# Designing a nanobody against ParA

The target is the chromosome partitioning protein ParA from Gammaproteobacteria, possibly a single domain of it.

Target sequence: MFAKLKHLFQSEKTPERPVNENSEEAESLQAEITRLESGLQNNPADTGIQKQLMVKYTQAVKIFSAYKPYRHRVDDIFMRMDELRNTIRKNI

Starting nanobody, numbered sequentially along the chain: QVQLVESGGGLVRTGGSLRLSCAASGSTLSTYEVKWYRQAPGLQREWIATIFTDGFTVYASSVEGRFTGSRENEETVYLYLNNLEPEDTAVYYCEVEDPDTFEGYWGQGTQVTVSS

A model of the two together, with the target as the first chain:
């Protein structure tokens, strides 16, 4: 009940300005990255997943760098982006 | 296809400042995200900053607060290095990549040496 209700409220709230909604946006983005990384493990050469993941990493770098509690995650995201780029370049 | 040239490195004392430049030969950088990396002798190449096409800039924790990336025109991207320490001694590279193919283009680098 709580998770579904909270989800519905968050889906109706587009976080544009409020600082207190930054952690929800950041955690949602992290969860989406985790899902894409898992999908890539199942299909490592899937170019669609690779492109989506690169887009999400770029978004995460911007969002995490702008929100102080999340800035410590930026180095790790960049490391993962570089690893994915190296993987994509080797397959080409 | 894209040739990058880094410049602005040199020898500077601890606490000093330098401005590095990244330029593309025969083209502009306005459509590219520009990344800065550095490599100290015997170490792996380290990402230090990304300057997005809209000018938003993200820094590695090791340089945050001391380095500033800037797009001052469409042809050149700058990296301002302030409060330099001997540990900042490295060859500094800029890199762009094709957003469709992910091919990466690098310059030959510019040496930064910080003396104590």
């Amino acid at each position: 009940m709580f998770a579904k209700l909270k989800h519905l409220f968050q889906s109706e709230k587009t976080p544009e300005r409020p600082v207190n909604e930054n952690s929800e946006e950041a955690e949602s983005l992290q969860a989406e990255i985790t899902r894409l990384e898992s999908g890539l493990q199942n299909n490592p050469a899937d170019t669609g997943i690779q492109k989506q993941l690169m887009v999400k990493y770029t978004q995460a770098v911007k969002i995490f760098s702008a929100y102080k509690p999340y800035r410590h995650r930026v180095d790790d995201i960049f490391m993962r982006m570089d690893e994915l780029r190296n993987t994509i370049r080797k397959n080409i | 296809q894209v040739q990058l040239v880094e410049s602005g490195g040199g020898l500077v004392r601890t606490g000093g400042s330098l401005r590095l430049s990244c330029a593309a030969s025969g083209s502009t950088l306005s459509t590219y995200e520009v990344k800065w990396y550095r490599q100290a002798p015997g170490l792996q190449r380290e990402w230090i900053a990304t300057i997005f096409t809209d000018g938003f800039t993200v820094y590695a924790s090791s340089v945050e607060g001391r380095f500033t990336g800037s797009r001052e025109n469409e042809e050149t991207v700058y990296l301002y290095l302030n409060n330099l320490e001997p540990e900042d001694t490295a060859v500094y590279y800029c890199e762009v990549e094709d957003p469709d193919t992910f091919e990466g283009y690098w310059g030959q680098g510019t040496q930064v040496t910080v003396s104590s």

All structures and binding outcomes here are computed predictions, not measurements.

## Position 102 in CDR3

Round 1. With the mutation of binder phenylalanine 102 to threonine, predicted affinity falls below that of the incumbent, the best design so far. Phe102 rests against target Met54 and Ile88, and its backbone hydrogen-bonds to target Arg89. The variant cannot be placed reliably, so its contacts are unknown, but a small polar side chain probably covers this hydrophobic patch poorly.

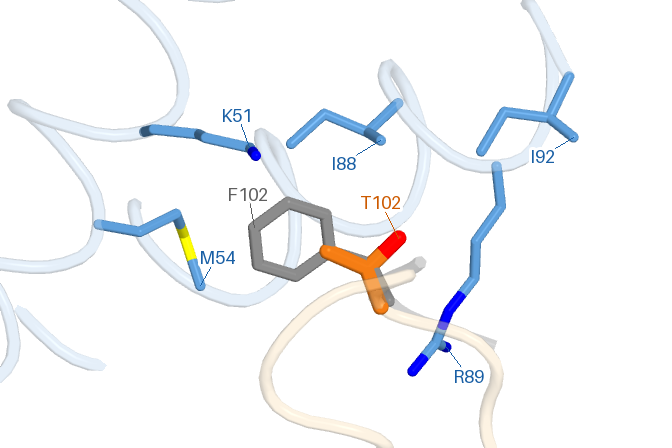
Phenylalanine 102 (old side chain, gray) to threonine (new, orange), overlaid on the earlier pose, with target Lys51, Met54, Ile88, Arg89 and Ile92 in blue. The close-ups each come from a single predicted structure, whose polar contacts are dashed; a bond that most other predictions lack is treated as absent in the text.

Round 2. With binder phenylalanine 102 changed to leucine, the modelled complex is about as tight as the incumbent's. Leucine loses target Met54 but keeps Ile88 and the backbone bond to Arg89. In this setting, a sizeable aliphatic group seems sufficient. Phe102 stays.

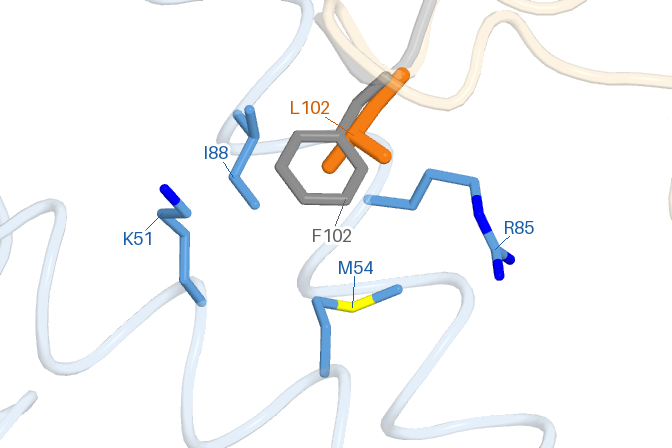
Phenylalanine 102 to leucine, with target Lys51, Met54, Arg85 and Ile88.

## CDR2 around target Lys62

Round 3. After the mutation of binder phenylalanine 52 to tyrosine, predicted affinity is level with the incumbent's. Phenylalanine lies against target Thr58 and Lys62, whereas tyrosine keeps only Lys62, and its hydroxyl finds no steady partner. Binder Glu64 also stops leaning on target Arg71. The incumbent stands.

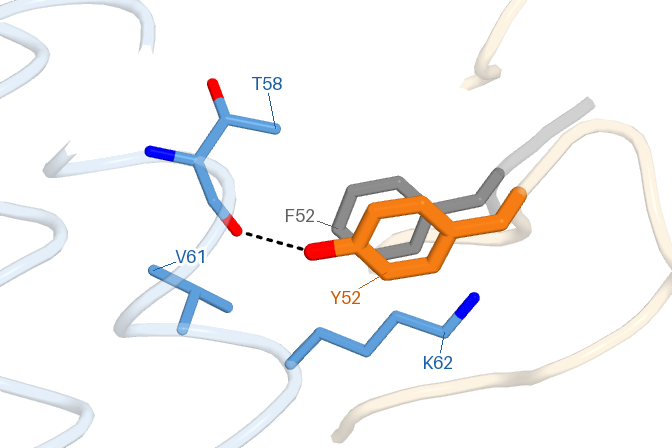
Phenylalanine 52 to tyrosine, with target Thr58, Val61 and Lys62.

Round 4. The variant changing binder phenylalanine 56 to glutamine is predicted to bind far better. Both side chains lie against target Lys62, but glutamine adds a hydrogen bond to that residue's backbone. A flexible amide plausibly suits this polar spot better than a nonpolar ring. This variant becomes the incumbent.

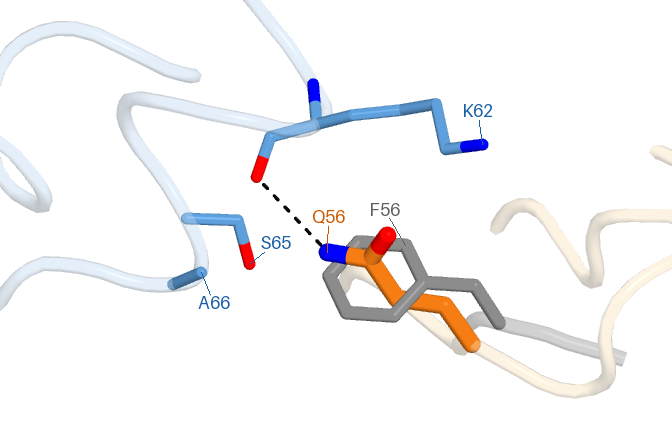
Phenylalanine 56 to glutamine, with target Lys62, Ser65 and Ala66.

## The margins of the loops

Round 5. Changing binder aspartate 100 to glycine appears inconsequential for predicted binding. Neither residue at this CDR3 position touches the target steadily, so there is probably little to lose here. Asp100 stays.

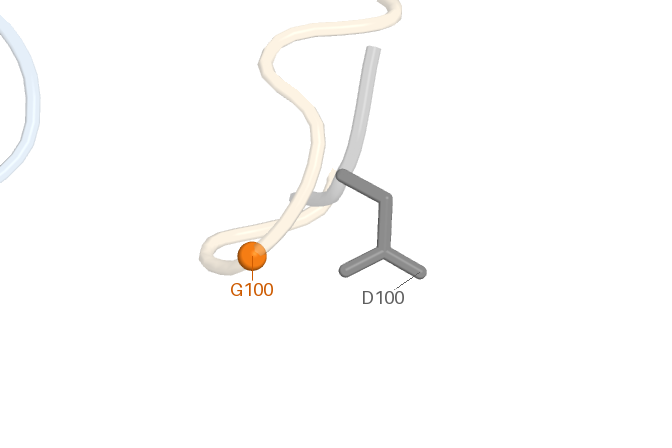
Aspartate 100 to glycine, with the old binder overlaid on the new pose and no target residue near enough to draw.

Round 6. The binder is altered in CDR2, threonine 57 to asparagine, and its predicted grip is unchanged. Threonine makes no lasting contact, and asparagine only grazes target Ser65, apparently too lightly to matter. The mutation is not kept.

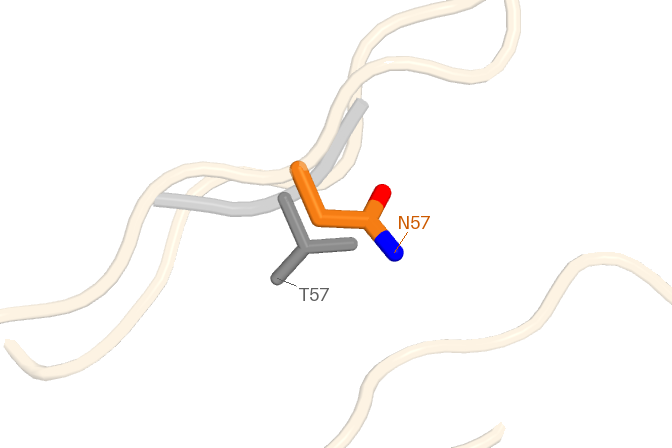
Threonine 57 to asparagine, with no target residue near enough to draw.

## CDR3 and the target's arginines

Round 7. With binder glycine 104 mutated to serine, predicted affinity drops. Both residues merely brush target Arg89, yet binder Glu95 and Glu97 lose their salt bridges to it. Glycine's small size and backbone freedom may let CDR3 present these acids properly. Gly104 stays.

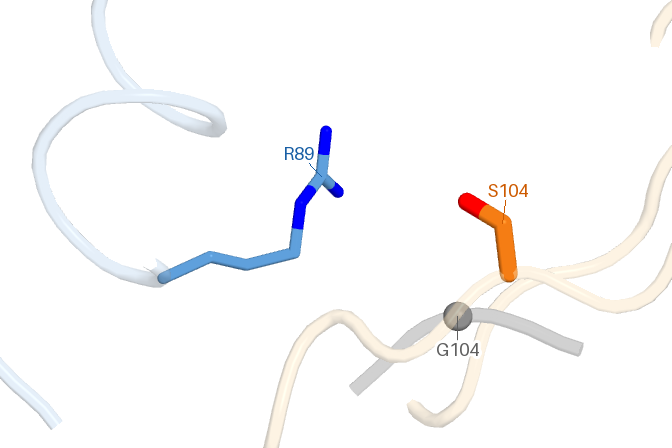
Glycine 104 to serine, with target Arg89.

Round 8. The binder now takes lysine 35 to aspartate, glutamate 97 to aspartate, glutamate 103 to phenylalanine and glycine 104 to threonine, and the modelled complex is far looser than the incumbent's. In CDR1, Asp35 turns an unfavorable approach to target Arg85 into a salt bridge but gives up target Phe78. The shorter Asp97 keeps Arg85 and loses Arg89. Positions 103 and 104 stop grazing Arg89, with Phe103 settling on target Ile92 and Thr104 brushing Arg85.

The pose shifts. Binder Tyr37, Arg45 and Glu95 find new polar partners, but hydrogen bonds break from binder Tyr37, Gln56 and Ser61 to target Asp82, Lys62 and Asp75, respectively. No single mutation can be blamed, and all are discarded. New salt bridges do not guarantee a better interface.

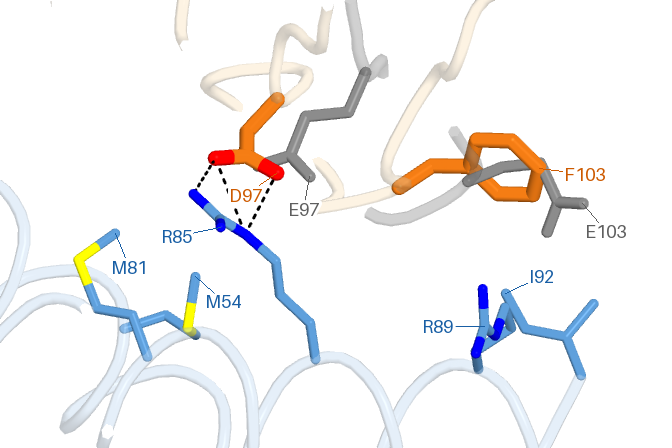
Glutamate 97 to aspartate and glutamate 103 to phenylalanine, with target Met54, Met81, Arg85, Arg89 and Ile92.

## Packing and charge in CDR2

Round 9. After the mutation of binder valine 58 to isoleucine, the model shows a loss in affinity. Both residues sit against target Val61 and Ser65, while the distant bridge from binder Glu97 to target Arg89 disappears. The extra bulk may nudge the binder, though the local contacts do not explain the loss. Val58 stays.

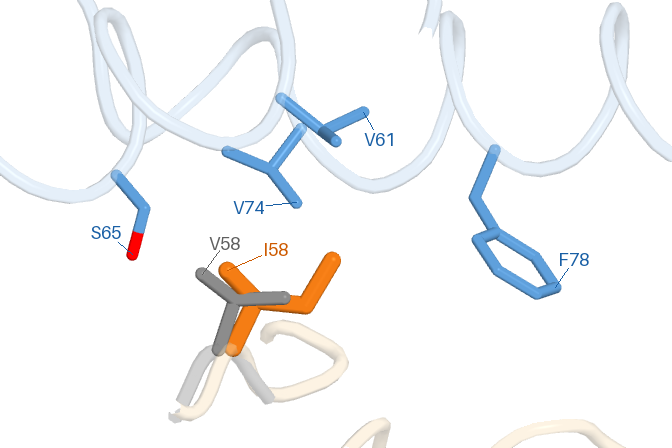
Valine 58 to isoleucine, with target Val61, Ser65, Val74 and Phe78.

Round 10. The variant changing binder aspartate 54 to asparagine is predicted to bind worse. Aspartate forms a salt bridge with target Lys62, while asparagine, similar in shape but neutral, makes no steady contact. This points to the charge as the useful feature. The incumbent remains.

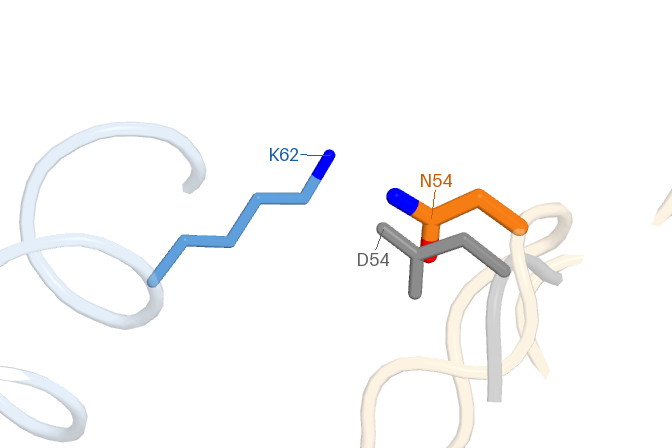
Aspartate 54 to asparagine, with target Lys62.

Round 11. Changing binder aspartate 54 to tyrosine appears severely detrimental to predicted binding. The model finds no dependable placement for the variant. Tyrosine also lacks the charge that pairs with target Lys62, and its bulk may add to the cost. Asp54 stays.

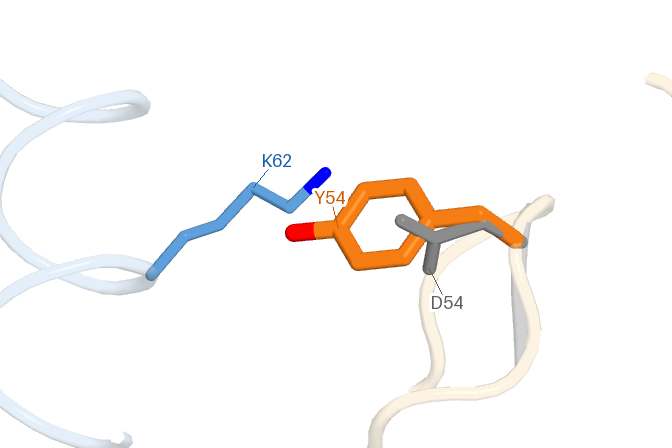
Aspartate 54 to tyrosine, overlaid on the earlier pose, with target Lys62.

## Around target Arg85 and Phe78

Round 12. The binder is altered by glycine 104 to tyrosine, and its predicted grip loosens. Where glycine skims target Arg89, the ring lies against Arg85. Binder Glu95 switches from Arg89 to Arg85, and binder Tyr37 loses its hydrogen bond to target Asp82. Binder Arg45 gains a bridge to Asp82 but replaces Lys35 as the positive charge near Arg85. As with serine, a side chain here seems to disturb the surrounding charge pairs. Gly104 stays.

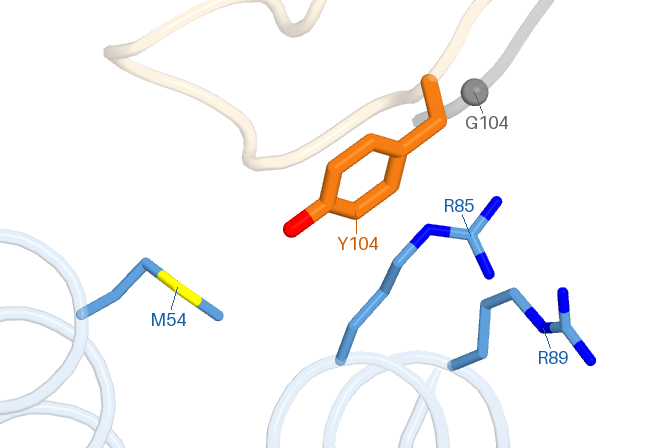
Glycine 104 to tyrosine, with target Met54, Arg85 and Arg89.

Round 13. With binder lysine 35 mutated to leucine, predicted affinity rises. Lysine touches target Phe78 but brings its positive charge close to target Arg85. Leucine keeps the hydrophobic contact without that repulsion, which probably explains the gain. This variant becomes the incumbent.

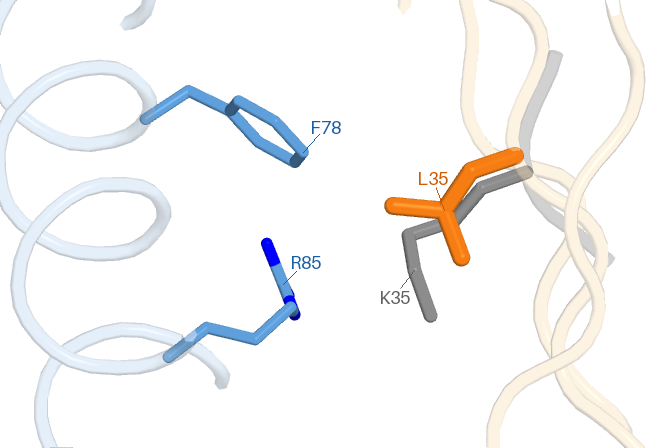
Lysine 35 to leucine, with target Phe78 and Arg85.

## Across the three loops

Round 14. The binder takes threonine 31 to aspartate, leucine 35 to tyrosine, phenylalanine 52 to tyrosine and threonine 57 to valine, and the modelled complex is tighter than the incumbent's. Position 31 has no steady contact before or after, and position 57 loses its faint touch on target Ser65. Tyr35, like leucine, rests on target Phe78. Tyr52 keeps the packing against target Thr58 and Lys62 and now hydrogen-bonds to their backbones.

Elsewhere, binder Tyr37 gains a hydrogen bond to target Arg85, binder Gln56 loses its bond to Lys62, and binder Arg45 comes near the like charges of Arg85 and Arg89. Tyr52 is a tempting explanation, but it made no difference alone in round 3, so credit belongs to the set. All four mutations enter the incumbent.

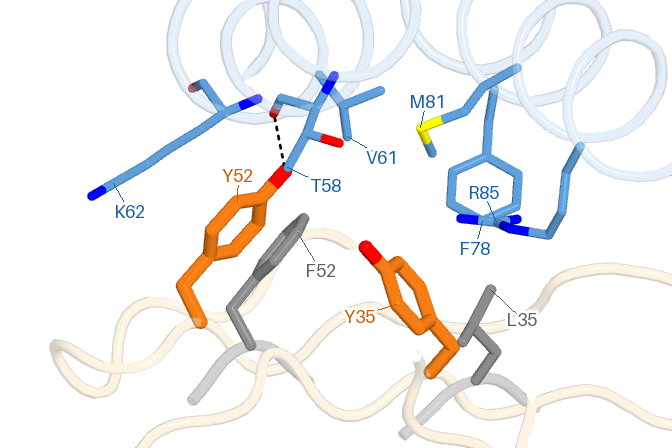
Phenylalanine 52 to tyrosine and leucine 35 to tyrosine, with target Thr58, Val61, Lys62, Phe78, Met81 and Arg85.

Round 15. After the mutation of binder phenylalanine 102 to leucine in this incumbent, the model shows a large loss in affinity. Phe102 now reaches target Lys51 as well as Met54 and Ile88. Leucine loses Lys51, keeping the others and the backbone bond to Arg89. Binder Trp47 also leaves target Val61. A new bridge from binder Glu95 to Arg85 and less repulsion at binder Arg45 evidently do not compensate. The same mutation was neutral in round 2, so the ring's value seems to depend on the rest of the design. Phe102 stays.

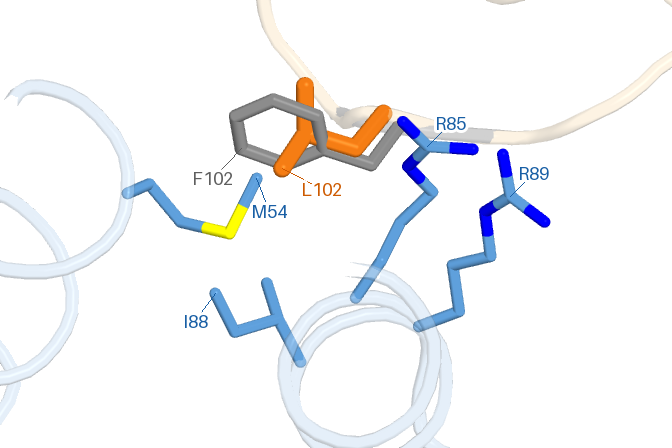
Phenylalanine 102 to leucine, with the old binder overlaid on the new pose beside target Met54, Arg85, Ile88 and Arg89.

Round 16. The variant changing binder glutamate 33 to methionine, in CDR1, is predicted to bind about the same. Methionine turns a glancing touch on target Thr58 into close packing, and binder Tyr35 gains a hydrogen bond to target Arg85. However, binder Tyr37 no longer rests against target Asp82, and binder Asp100 loses a salt bridge that the incumbent makes with target Lys51. Gains and losses may cancel, and Glu33 stays.

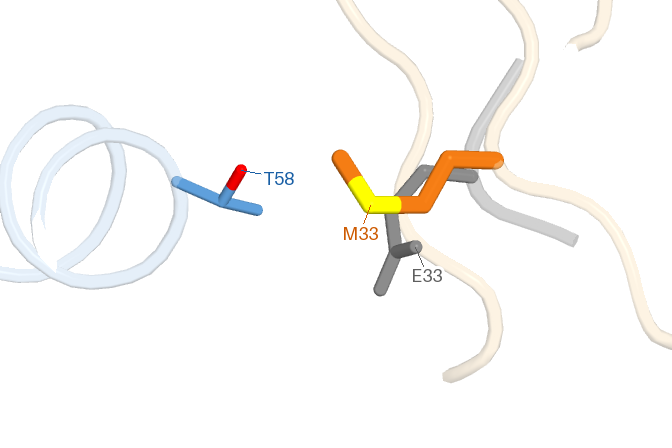
Glutamate 33 to methionine, with target Thr58.

## The interface as a whole

The best design is that of round 14, predicted to bind far better than the start and modelled with a confident interface. It differs from the start at Asp31, Tyr35, Tyr52, Gln56 and Val57.

Final sequence: QVQLVESGGGLVRTGGSLRLSCAASGSTLSDYEVYWYRQAPGLQREWIATIYTDGQVVYASSVEGRFTGSRENEETVYLYLNNLEPEDTAVYYCEVEDPDTFEGYWGQGTQVTVSS

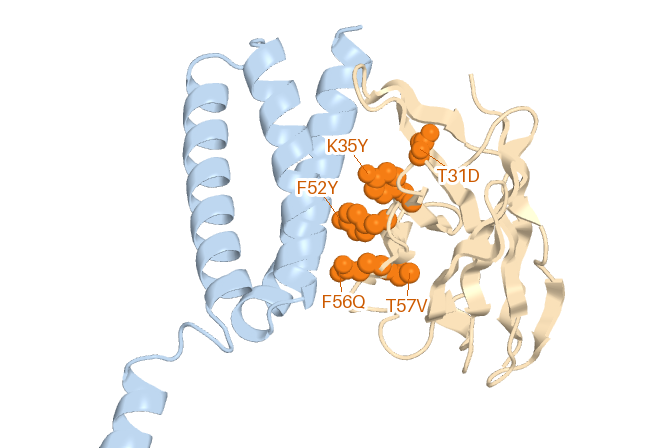
The final complex, with the target pale blue, the binder pale orange and the side chains that differ from the start as orange spheres.

On this helical surface, the predictions favor hydrophobic cover combined with well-placed acids. Binder position 102 does best with phenylalanine over target Lys51, Met54 and Ile88, and position 35 with uncharged leucine or tyrosine against target Phe78. Around target Lys62, they favor aspartate at binder position 54, glutamine at 56 and an aromatic ring at 52, with valine at 58 against target Val61 and Ser65.

Binder Glu95 and Glu97 pair with target Arg89, and Glu97 also with Arg85, apparently helped by glycine at 104. The binder's framework contributes too, although it was never varied: Trp47 covers target Val61, Val74 and Phe78, Tyr37 and Arg45 engage Asp82, and Ser61 bonds to Asp75.

In the binder, the predictions argue against lysine at 35, losing the charge at 54, enlarging 58, shrinking 102 and adding a side chain at 104.